The target was bacteriohemerythrin from Pseudomonadota, an iron-containing, oxygen-binding protein. The site was a mostly helical surface, including one short loop, where charged side chains surrounded a few hydrophobic ones. All complexes described here were modeled, and the binding outcomes are predictions drawn from them, not measurements.

Target sequence: MRVVQWSEALSVGNGQMDADHRELFGLLERLRLAVQENQPEPLRVEILGELVRFSEKHFRLEELLMARAQFPDQALHRAEHEKLLAQIRELYAKVSKGDLPLSLSVFQFLYGWLARHIEVKDKVLASTLPPHAPD

Starting nanobody: QVQLVESGGALVQPGGSLRLSCAASGFTVSGKDFRWYRQAPGKEREWVAGMIGKRGTISYEDSVKGRFTISRDDARNTVYLQMNSLKPEDTAVYYCNVYDGRQYWGQGTQVTVSS

Modelled complex:
């Protein structure tokens, strides 16, 4: 499994969004390491829990930015956030109960969800915002 | 610069105890992912114990459960591995590892358990 790391190709051109995306990719790399080394499930669950909580915080930031910018597709973007969070929360619940092992294939599925959201949806949102994050 | 310096490795008889220290500089140990690894001669390095995330969730490899204890002293910026009931199979170079944007490794400390 390749190292998960931030690159400038992932930049969406907004400083605050880019900072959060860097943190998300850092969390994904921490999880990848635990999975690839077959570390015990309590350690994988801990990192996944941090990822869930940070995703919730990040999506709330995006929704705030959408509201401030009067982004025309707010409802569509919020619906995607709700779908992604529901999927990640369900995964976390199953893994925490021991009903689903946090395997490499499960990790790759999670990575695909988040990376696609950043590369596609967040670039569109960022194009309506200043180049760095407003306060 | 991030640095990790292990100490406490020694020659000890079976059944003995050692405490390894991993002194960190260039970052604070609190809330970071810390792991101990070991490498015996002619073998691949293996994970031994971990303390992960902001909650400090701890787990151990099965062969050391109940004998080894990982801990952290935030005031001294140091992580420990208390090793009790040592066996010849525990003979290895022990490495500490932290994730802080990337992995960082210490140089290792030799533990030898011999009758």
């Amino acid at each position: 499994m390749r190292v998960v790391q931030w690159s400038e190709a992932l930049s969406v051109g907004n400083g605050q969004m880019d900072a959060d995306h860097r943190e998300l990719f850092g969390l994904l790399e921490r999880l990848r390491l635990a999975v690839q080394e077959n570390q015990p499930e309590p350690l994988r669950v801990e990192i996944l829990g941090e990822l869930v909580r940070f995703s919730e915080k990040h999506f709330r930031l995006e929704e705030l930015l959408m509201a401030r910018a009067q982004f025309p597709d707010q409802a569509l973007h919020r619906a995607e956030h709700e779908k992604l969070l529901a999927q990640i929360r369900e995964l976390y619940a199953k893994v925490s109960k021991g009903d689903l092992p946090l395997s490499l294939s499960v990790f790759q599925f999670l990575y695909g969800w988040l990376a696609r959201h950043i590369e596609v949806k967040d670039k569109v949102l960022a194009s309506t915002l200043p180049p760095h994050a407003p306060d | 610069q991030v640095q990790l310096v292990e100490s406490g490795g020694a020659l000890v008889q079976p059944g003995g105890s050692l405490r390894l220290s991993c002194a960190a500089s260039g970052f604070t140990v609190s809330g970071k992912d810390f792991r101990w690894y070991r490498q015996a001669p002619g073998k691949e390095r293996e994970w031994v114990a971990g303390m992960i995330g902001k909650r400090g969730t701890i787990s151990y490899e099965d062969s050391v459960k109940g004998r080894f204890t990982i801990s952290r002293d935030d005031a001294r910026n140091t992580v420990y591995l208390q090793m009790n009931s040592l066996k010849p199979e525990d003979t290895a170079v022990y490495y500490c590892n932290v994730y802080d944007g990337r992995q960082y490794w210490g140089q290792g400390t030799q533990v030898t358990v011999s009758s």

Numbering is sequential along each chain and follows no antibody scheme. Initially, the binder's Asp33 and Arg55 formed salt bridges with the target's Arg30 and Glu46, while framework residues Arg35's neighbors Tyr37 and Trp47 lay against target Glu37, Gln39, Pro40 and Leu43. The binder's CDR2 covered target Leu43 and Ile47, and its CDR3 covered target Leu33. Each round changed the parent, the best binder so far, which stayed in place unless a successor is named.

## Round 1

With arginine 35 to tyrosine, arginine 55 to histidine and tyrosine 99 to lysine, predicted binding went sharply downward. No reliable pose emerged. These changes, one in each CDR, removed the side chains that hydrogen-bonded to target Gln39, paired with Glu46 and covered Leu33. Their individual costs could not be separated.

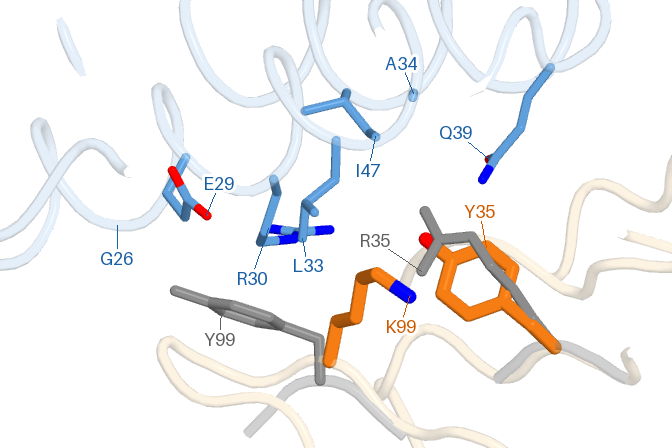
Tyrosine 99 to lysine and arginine 35 to tyrosine, overlaid on the parent's pose near target Arg30, Leu33 and Gln39, with old side chains gray, new ones orange and target residues blue. Here and below, any dashes link polar atoms that lie close in one sampled model; only those that persist from model to model count as bonds in the text.

## Round 2

Relative to the parent, aspartate 33 to leucine was predicted to strongly disfavor the complex. This CDR1 aspartate had paired with target Arg30. Leucine has a similar shape but no charge, so the lost salt bridge probably explained why the binder could not be placed confidently.

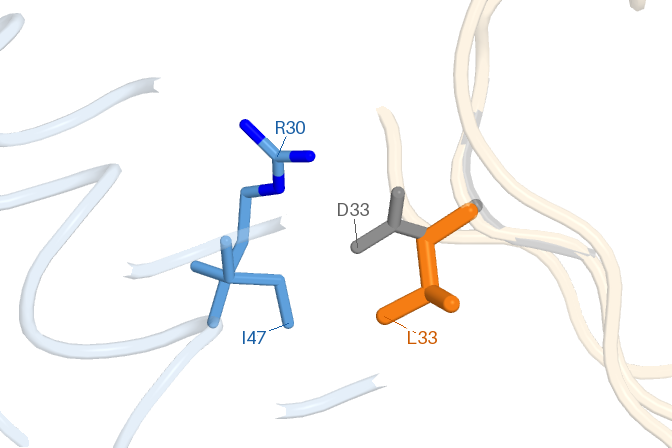
Aspartate 33 to leucine, overlaid on the parent's pose beside target Arg30 and Ile47.

## Round 3

The computed verdict on aspartate 33 to glutamate, isoleucine 52 to lysine and tyrosine 99 to leucine was much worse binding. The pose became uncertain. Glutamate kept the charge facing target Arg30 but lengthened its reach, lysine brought a charge to hydrophobic Leu43 and Ile47, and leucine removed the ring over Leu33. Any could have been responsible.

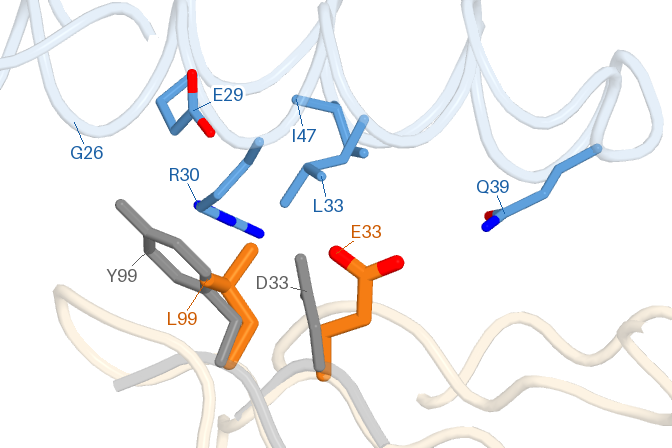
Tyrosine 99 to leucine and aspartate 33 to glutamate, overlaid on the parent's pose near target Arg30 and Leu33.

## Round 4

Tyrosine 99 to phenylalanine with arginine 102 to glycine, both in CDR3, moved predicted binding upward. The ring kept its contacts with target Glu29, Arg30 and Leu33 and added Gly26, perhaps settling closer to the helix without its hydroxyl. Position 102 made no consistent contact either way, although an indirect effect on the loop remained possible. This became the parent.

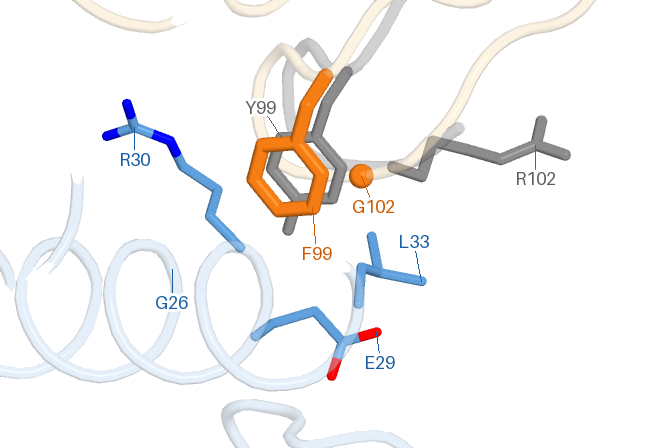
Tyrosine 99 to phenylalanine and arginine 102 to glycine, with target Gly26, Glu29, Arg30 and Leu33.

## Round 5

Glutamine 103 to phenylalanine seemed, in the model, to leave complex formation about unchanged. The CDR3 glutamine had touched target Leu33, and the ring reached Glu29 too. Meanwhile, the binder's Arg35 gained contact with Leu33 and Phe99 lost it, suggesting that packing was mostly redistributed.

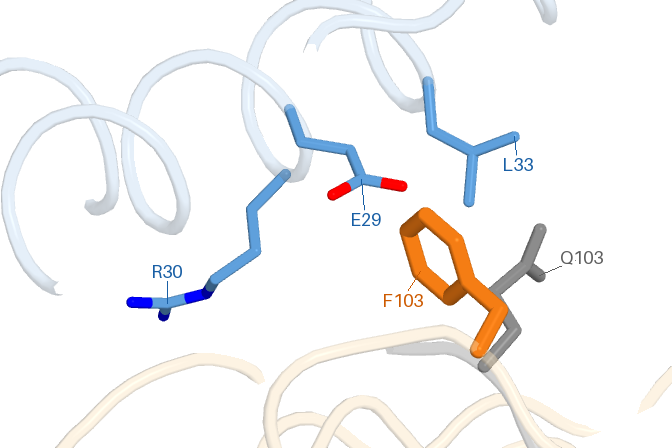
Glutamine 103 to phenylalanine beside target Glu29, Arg30 and Leu33.

## Round 6

For isoleucine 52 to aspartate, arginine 55 to leucine and serine 59 to leucine, the prediction was worse binding. CDR2 left target Pro40, Leu43, Glu46 and Ile47 for a different pose around Arg60 and Leu64, where the binder's Asp52 sat near the like-charged target Glu63. Losing both hydrophobic packing and a salt bridge plausibly made the original site less attractive.

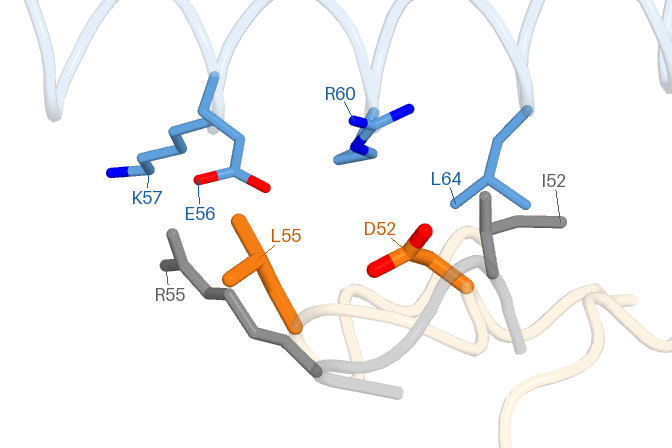
Isoleucine 52 to aspartate and arginine 55 to leucine, with the old binder overlaid on the new pose near target Glu56, Lys57, Arg60 and Leu64.

## Round 7

Aspartate 33 to glycine sent computed binding steeply down. No convincing pose remained. Glycine adds no bulk, so the missing partner for target Arg30 was a likelier cause than crowding.

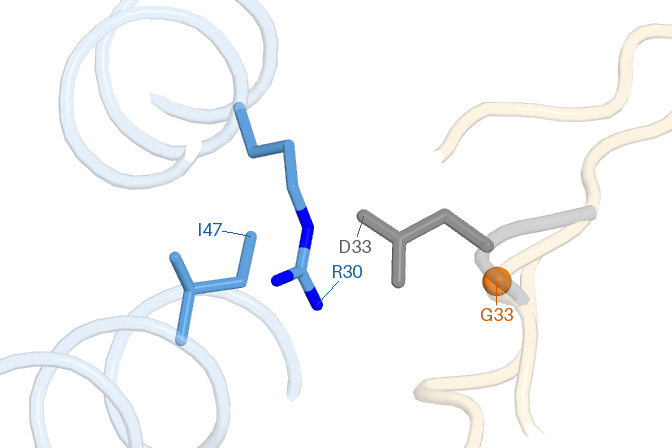
Aspartate 33 to glycine, overlaid on the parent's pose near target Arg30 and Ile47.

## Round 8

Threonine 57 to leucine, phenylalanine 99 to aspartate and glutamine 103 to valine were together predicted to weigh heavily against the complex. The binder had no secure placement. Leucine could not replace threonine's hydrogen bond to target Glu46, aspartate put an acid where a ring had lain against Glu29, and valine shortened the reach toward Leu33. None was tested separately.

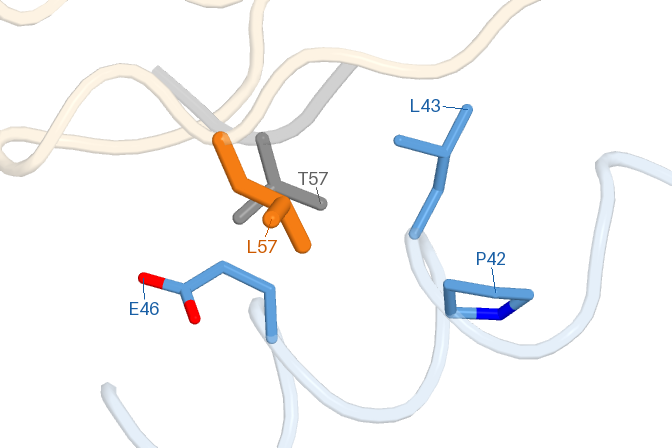
Threonine 57 to leucine beside target Pro42, Leu43 and Glu46.

## Round 9

The modeled verdict on isoleucine 52 to valine was improved binding. This CDR2 residue stayed on target Leu43 and traded contact with Ile47 for Glu46. A smaller hydrophobic side chain may have let the loop sit more comfortably, though the contacts alone did not explain the gain. Valine was carried into the new parent.

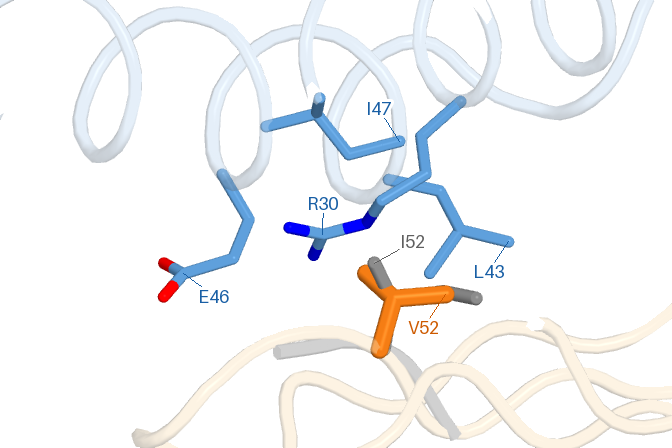
Isoleucine 52 to valine among target Leu43, Glu46 and Ile47.

## Round 10

With aspartate 33 to arginine, the predicted direction was sharply downward. The model found no dependable pose. Reversing the charge removed the salt bridge and would have set two positive groups together at target Arg30.

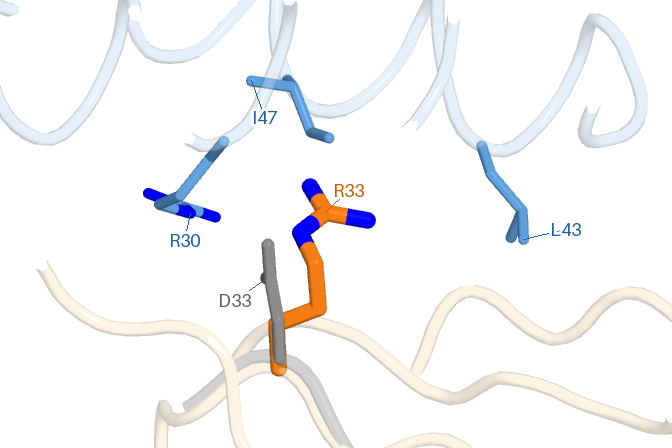
Aspartate 33 to arginine, overlaid on the parent's pose near target Arg30, Leu43 and Ile47.

## Round 11

Compared with the parent, aspartate 33 to tyrosine was expected to make the complex far less favorable. An aromatic ring can stack against arginine, but here it apparently could not replace the carboxylate at target Arg30, and the placement was unreliable.

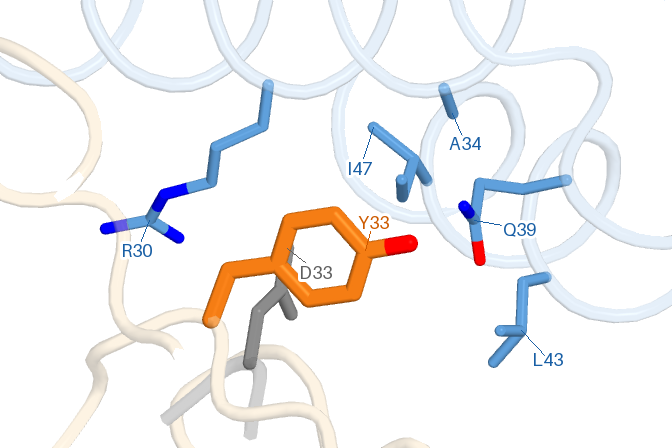
Aspartate 33 to tyrosine near target Arg30, Gln39 and Ile47.

## Round 12

Aspartate 33 to tyrosine combined with glycine 53 to threonine gave much worse predicted binding. The CDR2 glycine had only grazed target Arg30, Glu46 and Glu50. Adding a side chain there did not restore a confident pose, and since tyrosine alone had been so damaging, threonine's own effect stayed unknown.

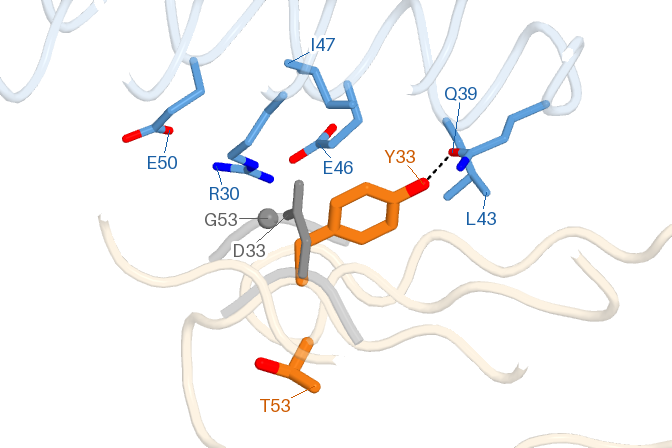
Aspartate 33 to tyrosine and glycine 53 to threonine, with target Arg30, Glu46 and Glu50.

## Round 13

Glycine 50 to proline, serine 59 to glycine and glutamine 103 to tyrosine shifted computed binding upward. In CDR2, proline packed against target Gln39 and Leu43, which glycine had hardly reached, while position 59 largely withdrew from Pro40 and Leu43. Tyr103 lay against target Leu33 and Glu29 and hydrogen-bonded to the latter.

The neighbors adjusted too. Binder Trp47 left target Leu43 and gained a hydrogen bond to the Glu37 backbone, while Thr57 picked up Leu43 and lost its hydrogen bond to Glu46. Arg35 replaced Phe99 on target Leu33. No single change could be credited, and all three entered the new parent.

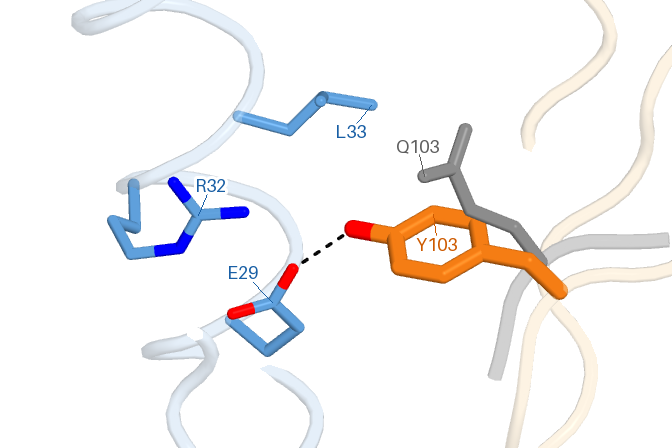
Glutamine 103 to tyrosine beside target Glu29, Arg32 and Leu33.

## Round 14

Tyrosine 103 to phenylalanine was predicted to strongly disfavor complex formation. Removing just the hydroxyl left no trustworthy pose, which pointed to the hydrogen bond with target Glu29. Phenylalanine had been tolerated in round 5, however, so this dependence seemed specific to the newer parent.

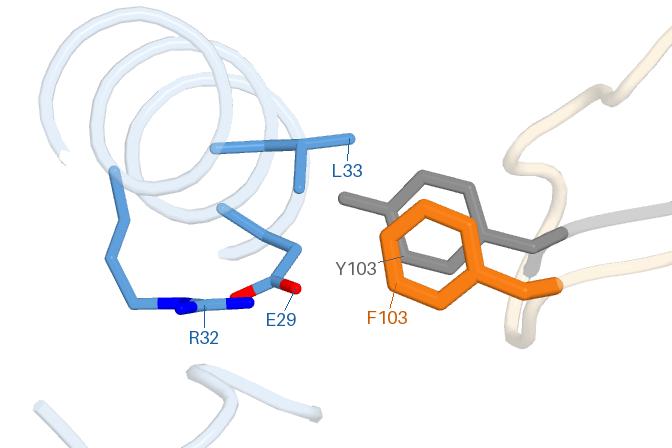
Tyrosine 103 to phenylalanine beside target Glu29, Arg32 and Leu33.

## Round 15

For aspartate 33 to proline with proline 50 to phenylalanine, the modeled verdict was far worse. The pose was unresolved. Losing the salt bridge to target Arg30 was probably enough, although the larger ring may also have crowded Gln39 and Leu43.

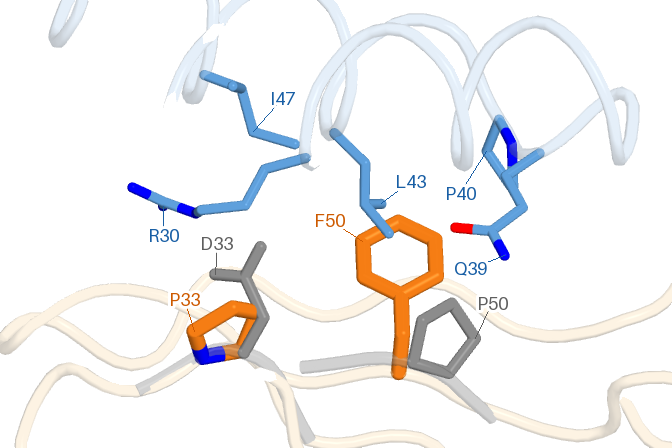
Aspartate 33 to proline and proline 50 to phenylalanine, overlaid on the parent's pose near target Arg30, Gln39 and Leu43.

## Round 16

Valine 52 to phenylalanine, lysine 54 to glutamate and tyrosine 103 to arginine drove predicted binding far down. No clear placement survived. The ring added bulk where valine now touched target Leu43, Glu46 and Ile47. Position 54 had bonded to target Glu50 through a backbone hydrogen bond, but an acid there could have been repelled. Arginine also displaced the tyrosine at Glu29, leaving several possible causes.

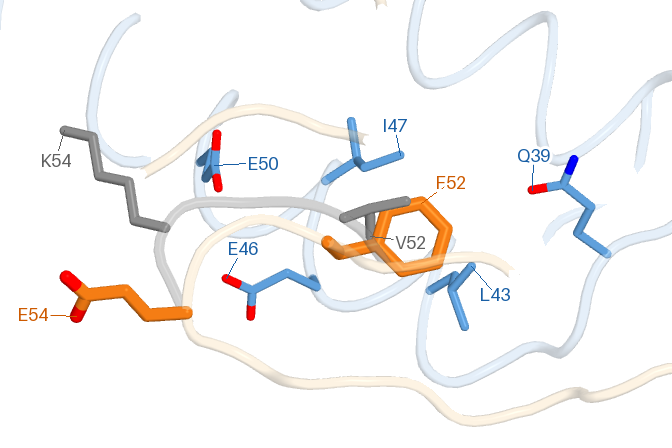
Valine 52 to phenylalanine and lysine 54 to glutamate, overlaid on the parent's pose near target Leu43, Glu46, Ile47 and Glu50.

## Round 17

Against the parent, glycine 53 to aspartate, threonine 57 to glutamate and glycine 59 to aspartate were computed to disfavor the complex greatly. They put three acids into CDR2, facing target Glu46 and Glu50 and the nonpolar Pro40, Pro42 and Leu43. Repulsion and the cost of burying charge could both explain the absence of a credible pose.

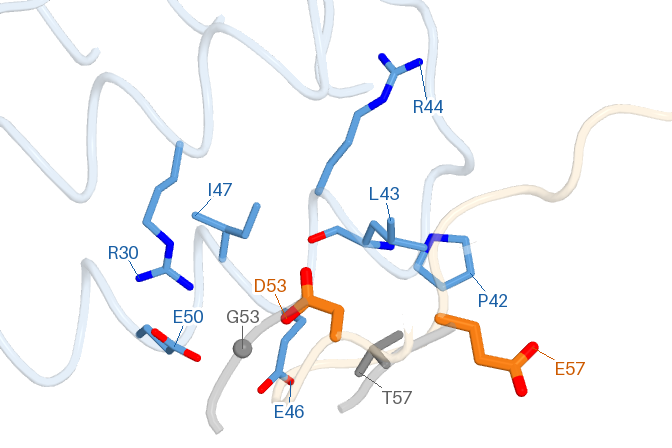
Threonine 57 to glutamate and glycine 53 to aspartate, overlaid on the parent's pose near target Leu43, Glu46 and Glu50.

## Round 18

The prediction for isoleucine 58 to methionine with tyrosine 103 to lysine was much weaker binding. The binder again lacked a reliable position. Its Ile58 had only brushed target Leu43, making Tyr103 the likelier loss. Lysine might pair with target Glu29, but it offers no ring to cover Leu33.

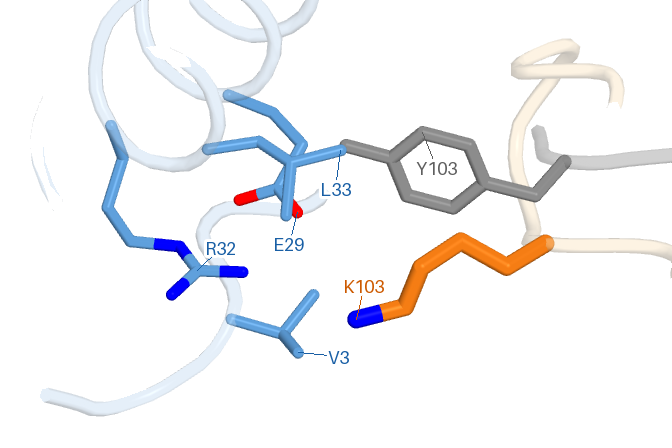
Tyrosine 103 to lysine beside target Glu29, Arg32 and Leu33.

## The best design and its interface

The best design came from round 13, with a confident interface and far better predicted binding than the start. It carried Pro50, Val52, Gly59, Phe99, Gly102 and Tyr103.

Final nanobody: QVQLVESGGALVQPGGSLRLSCAASGFTVSGKDFRWYRQAPGKEREWVAPMVGKRGTIGYEDSVKGRFTISRDDARNTVYLQMNSLKPEDTAVYYCNVFDGGYYWGQGTQVTVSS

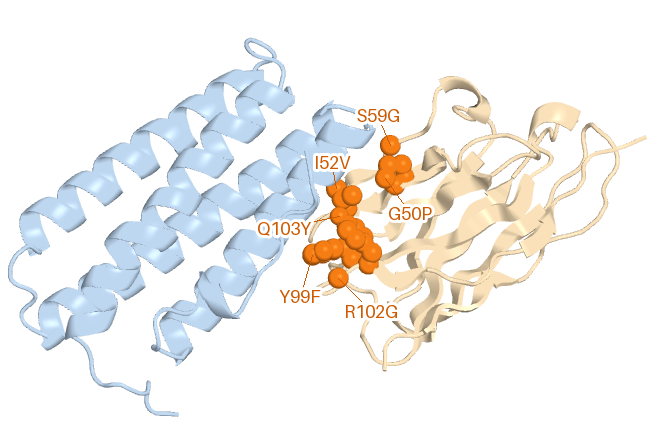
The final complex, with the target pale blue, the binder pale orange and side chains differing from the start as orange spheres.

Above all, the predictions favored aspartate at binder position 33, opposite target Arg30. Every replacement fared badly, though glutamate and proline were tried only alongside other changes. They also favored compact nonpolar residues at 50 and 52 over target Leu43, phenylalanine at 99 against Gly26, Glu29 and Arg30, and, in the final background, tyrosine at 103 to cover Leu33 and hydrogen-bond to Glu29.

Around this core, binder Arg35, Tyr37 and Trp47 supplied hydrogen bonds to target Gln39 and Glu37, while Lys54, Arg55 and Thr57 lay along Glu50 and Glu46. None was tested alone. On the weaker evidence of combined changes, the predictions argued against acids in CDR2, charge or a large ring at 52, and giving up the aromatic ring at 99.